# Nanobody variants against a GST C-terminal domain-containing protein

The target was a GST C-terminal domain-containing protein from Mesangiospermae.

Target sequence: MNCYSEDRGSKIFSSFIKFLKSKDPNDGSEQALVDELSSLDQHLKDNGPFINGEAISAADLSLAPKLFHLETCLSHFKGWNVPENLTHVHAYMKLLFEQESFKKTKAEKQYVIAGWEPKVNA

Starting nanobody sequence, numbered sequentially rather than by an antibody scheme: QWQLVESGGGLVQAGGSLRLSCTASGFNFNILSMGWYRQTAGNEREWVAFIFSNGLTVYADSVKGRFTISRDNAKNTVYLQMNSLKPEDTAVYYCATDDYDNGGEFSWGQGTPVTVSS

All structures were generated by modelling, and their effects on binding were predicted from those models rather than measured.

## The CDR loops around target H69, E108 and Y111

The first round combined N30S in the binder's CDR1 with Y100P in CDR3, and the variant ranked worse than the starting design. N30 had rested against target Y111, while Y100 had lain against target F13, H69 and W116 and formed a hydrogen bond with H69. The variant could not be placed reliably, so its contacts were unknown. Proline removes the aromatic ring and constrains the backbone, which may have disturbed CDR3, but the effects of the two mutations were not separated.

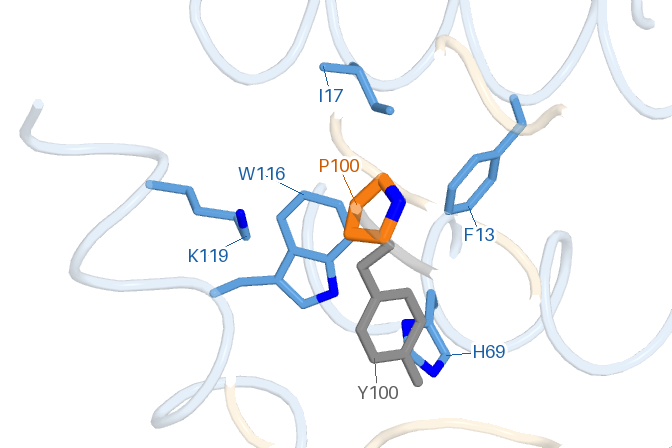
Y100P is shown with the old side chain in gray, the new one in orange, and target F13, I17, H69, W116 and K119 in blue. Only one of the repeated predictions is pictured each time, with dashes for its possible hydrogen bonds; the text follows the consensus of the predictions, so the two can differ.

Round 2 paired N30S with S53F in CDR2 and ranked about level with the parent sequence, which was retained. S30 stayed against target Y111 and added a backbone hydrogen bond to it. Position 53 gave up its hydrogen bond to target E108, and the new ring lay against target F68, H69 and V112. Among other shifts, binder I31 exchanged target Y111 for G115, and binder G103 formed a main-chain hydrogen bond with target S14. The gains and losses appeared to cancel.

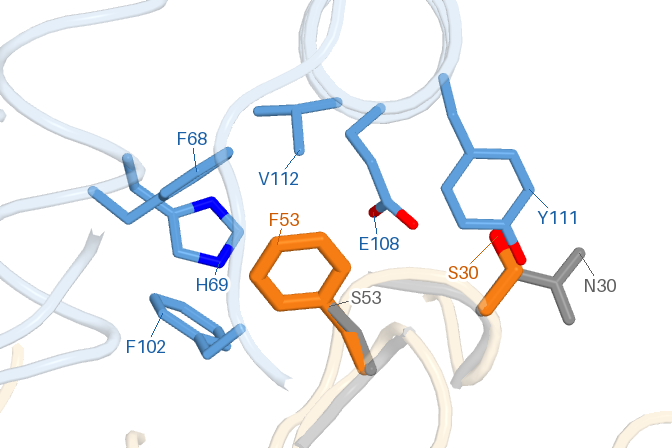
S53F and N30S are shown near target F68, H69, E108, Y111 and V112, with the old binder superposed on the new pose.

In round 3, the single CDR1 mutation N30R gave a far better predicted binder. Arginine preserved the contact that asparagine had made with target Y111 and added a salt bridge to target E108. Its long side chain can lie along an aromatic ring while presenting a positive charge to a carboxylate one helical turn away, which probably explained the gain. N30R was carried forward into the parent sequence.

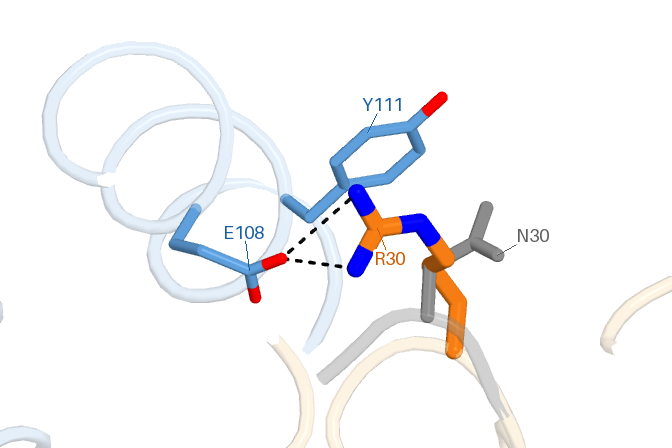
N30R is shown beside target E108 and Y111.

Round 4 introduced Y100L and E105H, both in CDR3, with essentially no change in rank, and neither was kept. Leucine reached the same target residues as tyrosine, F13, H69 and W116, without the hydrogen bond to H69. At position 105, histidine formed a hydrogen bond to target S10 just as glutamate had. This suggested that hydrophobic coverage mattered more than the hydroxyl at position 100, and that position 105 did not require a negative charge.

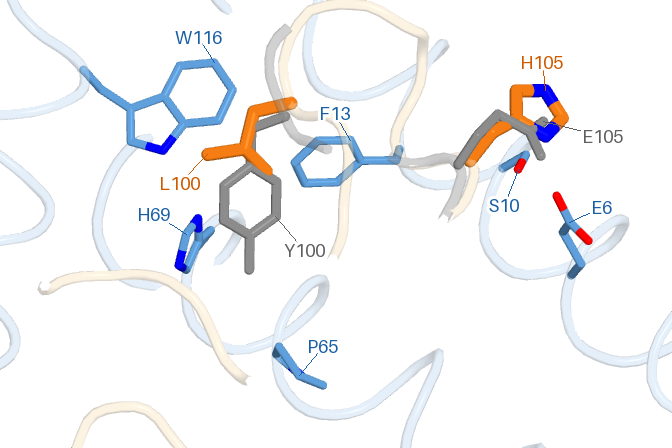
Y100L and E105H are shown among target E6, S10, F13, P65, H69 and W116.

The round 5 variant, with R30S in CDR1 and Y100F in CDR3, was predicted to bind more weakly than the parent sequence. Serine lost the salt bridge to target E108 and only grazed Y111. Phenylalanine still covered target F13, H69 and W116 but could not form the hydrogen bond, and binder N54 moved from target E108 to F102. Since round 4 had tolerated loss of the same hydrogen bond, the missing arginine was the likelier cause, although this pair did not isolate it.

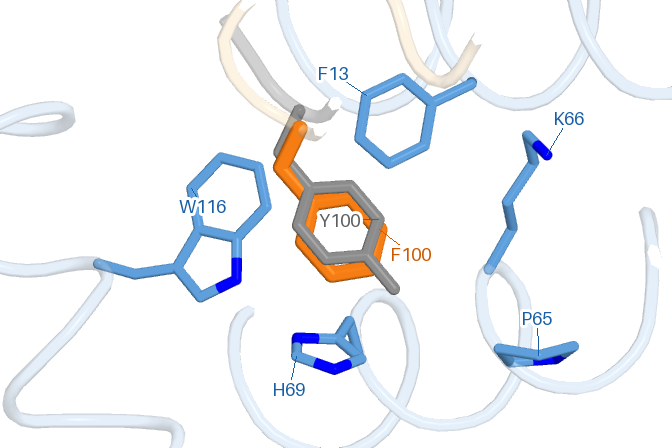
Y100F is shown with target F13, P65, K66, H69 and W116.

## CDR2 and the target helices

Round 6 tested S53F alone, now with R30 present, and it ranked worse than the parent sequence. The ring lay against target F68 and E108, replacing serine's hydrogen bond to E108, and binder F50 lost contact with target P65. A bulky nonpolar group probably suited the neighbouring carboxylate poorly and displaced the loop. In round 2, with serine at position 30, the ring had found a partly different set of partners, so its cost seemed to depend on context.

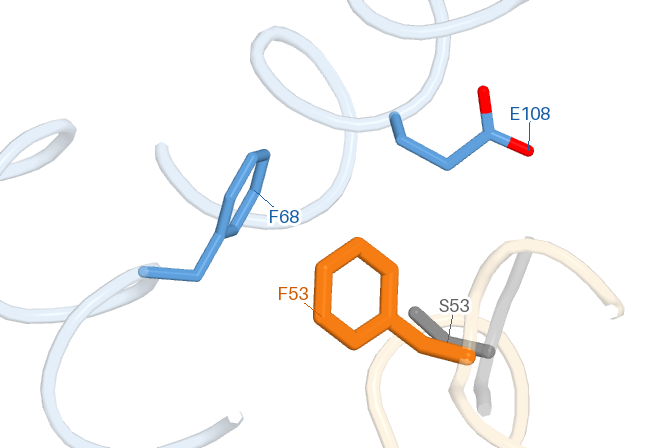
S53F is shown next to target F68 and E108.

Two CDR2 mutations, F50M and F52M, made up round 7 and produced a far poorer predicted binder. In the parent sequence, F50 had covered target L61 and P65, and F52 had also leaned on P65. Modelling gave no dependable arrangement for the variant. Methionine is hydrophobic but flexible, and may have been unable to reproduce the flat surface that the rings offered this helical patch. The loss could not be assigned to either position alone.

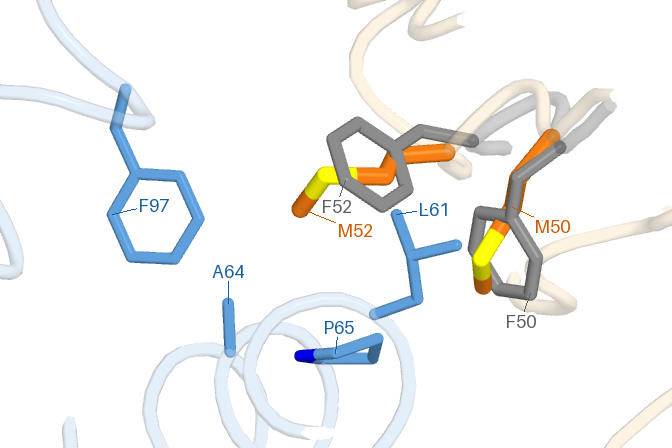
F50M and F52M are shown with target L61, A64, P65 and F97.

With S53R in round 8, the design ranked far worse than the parent sequence. Serine had formed a hydrogen bond to target E108, whereas the arginine variant had no well-defined binding position. Although arginine could in principle pair with that glutamate, binder R30 already did so. A second large cation may have crowded the site or repelled R30. Together with round 6, this pointed to a small polar residue at position 53 when R30 was present.

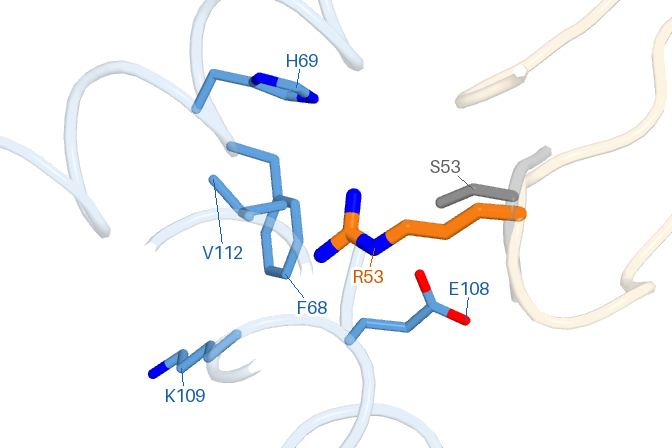
S53R is shown near target F68, H69, E108, K109 and V112, with the variant superposed on the earlier design's pose.

Round 9 added a hydroxyl to a CDR2 ring through F50Y, and the variant was predicted to bind more weakly. Phenylalanine had contacted both L61 and P65 of the target, but tyrosine retained only L61. The longer, more polar side chain probably fitted this nonpolar surface less closely, and the parent sequence kept F50.

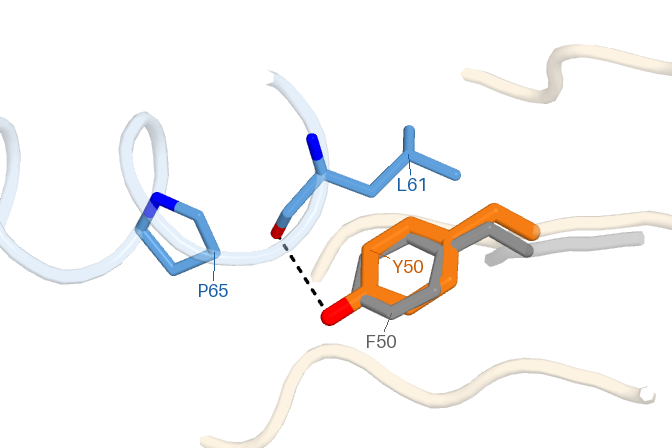
F50Y is shown alongside target L61 and P65.

## CDR3 position 106 and the CDR2 turn

F106Y, in CDR3, left the ranking about the same in round 10 and was not adopted. Phenylalanine had sat against target S62, which tyrosine only brushed. The substitution that had been costly at position 50 was thus tolerated here, suggesting that the S62 contact contributed little.

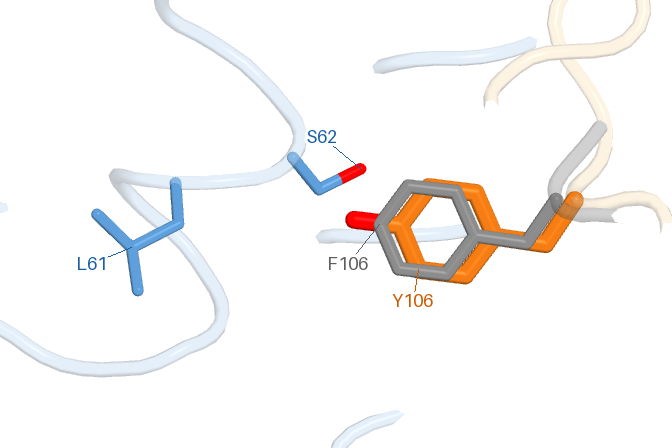
F106Y is shown near target L61 and S62.

Round 11 combined L56M in CDR2 with F106H in CDR3 and was predicted to bind about as well as the parent sequence, which remained unchanged. Methionine, like leucine before it, made only glancing contact with target L96 and Q99. Histidine left target S62 and scarcely reached target E6. Neither position appeared to supply important hydrophobic packing.

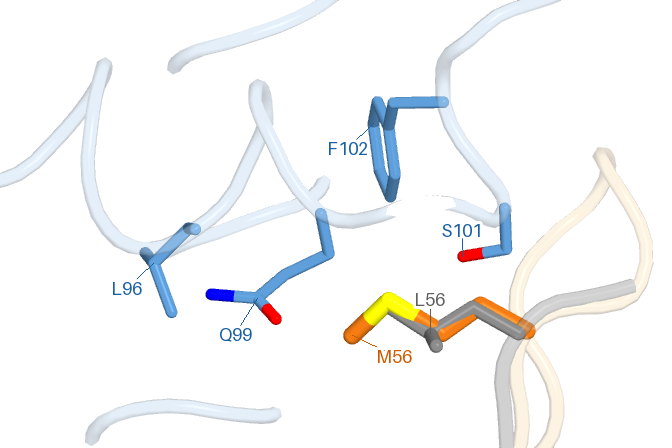
L56M is shown with target L96, Q99, S101 and F102.

In round 12, N54S in CDR2 and F106I in CDR3 together gave a better predicted binder, and both entered the parent sequence. Serine lay against target E108 as asparagine had, while isoleucine lost the contact with target S62 and found no stable replacement. These contacts did not explain the improvement. A smaller residue may have fitted the CDR2 turn more easily, but neither mutation was tested alone.

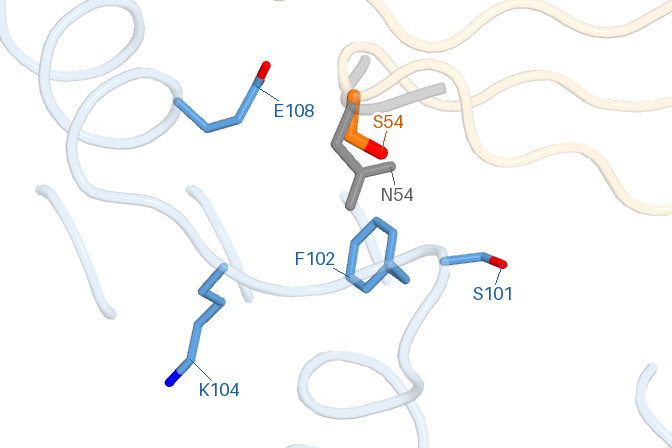
N54S is shown among target S101, F102, K104 and E108.

## The L61–P65 patch and the charged residues around it

Round 13 placed proline in CDR2 through F50P, and the variant ranked far below the new parent sequence. F50 had spanned target L61 and P65, and without it no trustworthy model of the complex emerged. Proline lacks both the reach of a phenyl ring and a backbone amide hydrogen, so lost packing and a distorted strand were both plausible causes.

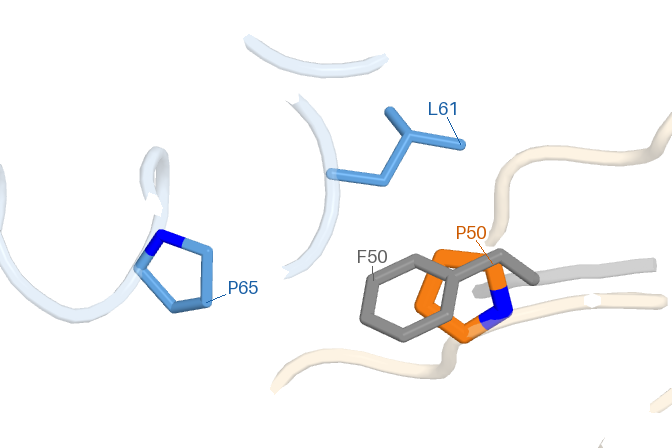
F50P is shown beside target L61 and P65.

Much weaker binding was predicted in round 14, which combined R30M in CDR1 with D98T in CDR3. Methionine stayed against target Y111 but lost the salt bridge to E108. Threonine only skimmed target K66, with which aspartate had also formed a salt bridge. Packing against target E108 meanwhile passed from binder S54 to S53. The outcome was consistent with charge pairing being important at this site, although the share of each mutation was unresolved.

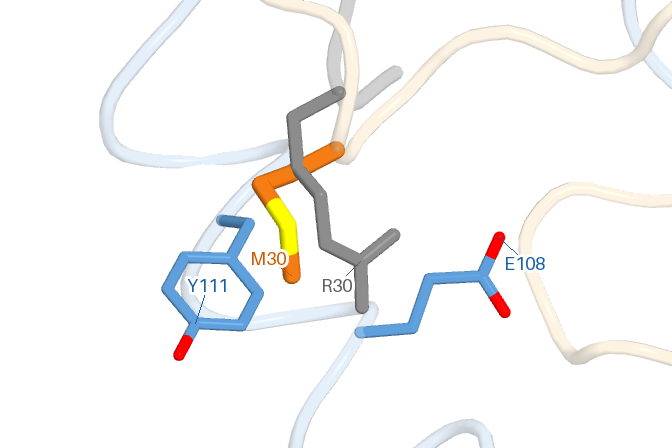
R30M is shown with target E108 and Y111.

The round 15 variant carried L32N in CDR1 and L56K in CDR2 and was predicted to bind more tightly, so both mutations joined the parent sequence. Position 32 had no persistent target contact before or after. L56 had by this stage rested against target F102, whereas lysine lay against E98 in a target loop. A positive charge near that glutamate may have helped, although no salt bridge was seen, and an indirect effect of L32N on the shape of CDR1 could not be excluded.

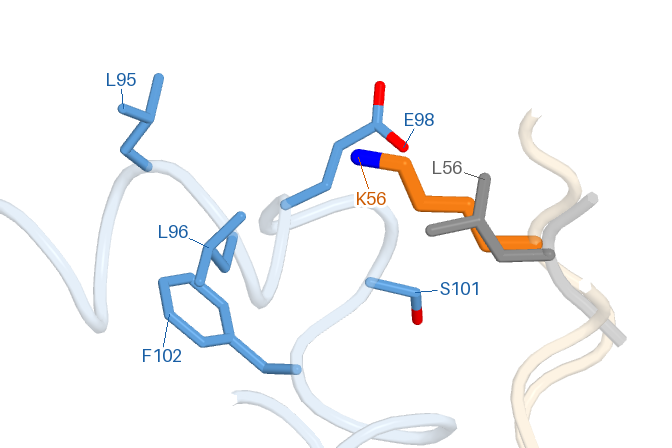
L56K is shown among target L95, L96, E98, S101 and F102.

Round 16 tested F50S in CDR2, which was a far poorer predicted binder than the parent sequence. The ring that had covered target L61 and P65 was gone, and the variant could not be positioned with any certainty. Serine is much less restrictive to the backbone than proline, so loss of the large nonpolar surface seemed sufficient to explain the decline.

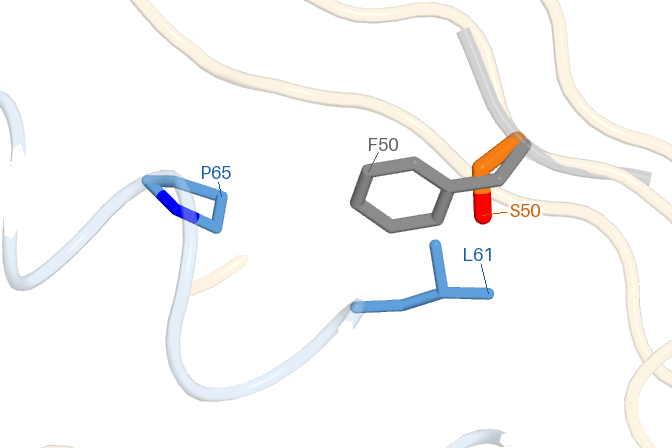
F50S is shown near target L61 and P65, with the variant overlaid on the earlier design's pose.

## The interface as a whole

The best design overall was the round 15 variant, carrying N30R, L32N, N54S, L56K and F106I. It ranked far better than the starting design, and its interface was modelled with confidence.

Final sequence: QWQLVESGGGLVQAGGSLRLSCTASGFNFRINSMGWYRQTAGNEREWVAFIFSSGKTVYADSVKGRFTISRDNAKNTVYLQMNSLKPEDTAVYYCATDDYDNGGEISWGQGTPVTVSS

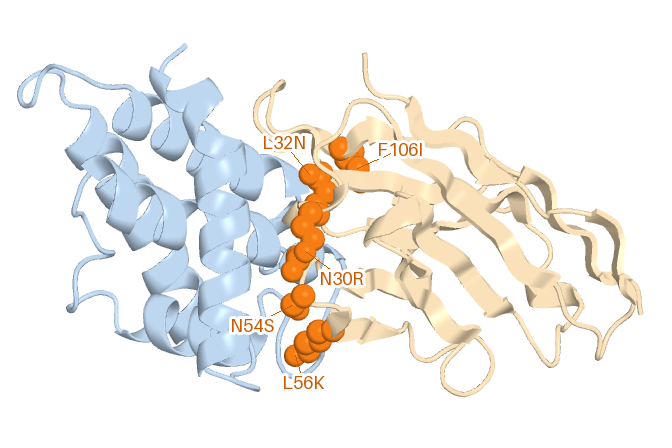
The whole final complex is shown with the target in pale blue, the binder in pale orange, and side chains that differ from the start as orange spheres.

The predictions favored a binder that covered the target's nonpolar patches and paired with the charges beside them. Binder W47, F50, F52 and V58 together covered target L61, A64 and P65, with phenylalanine preferred over every alternative tried at position 50. Binder I31 lay against target H69, Y111 and V112, and position 100 appeared to need a sizeable hydrophobic side chain against target F13, H69 and W116. Arginine at position 30, facing target E108, gave the clearest individual gain, while binder D98 and D101 formed salt bridges with target K66 and K119, respectively.

Small polar residues at binder positions 53 and 54 and lysine at 56 also suited the models, though the evidence for the latter two came from paired mutations. Position 106 tolerated varied side chains. The predictions disfavored replacing F50, introducing bulk at position 53 alongside R30, and the combinations that removed the charges at positions 30 and 98 or placed proline at position 100.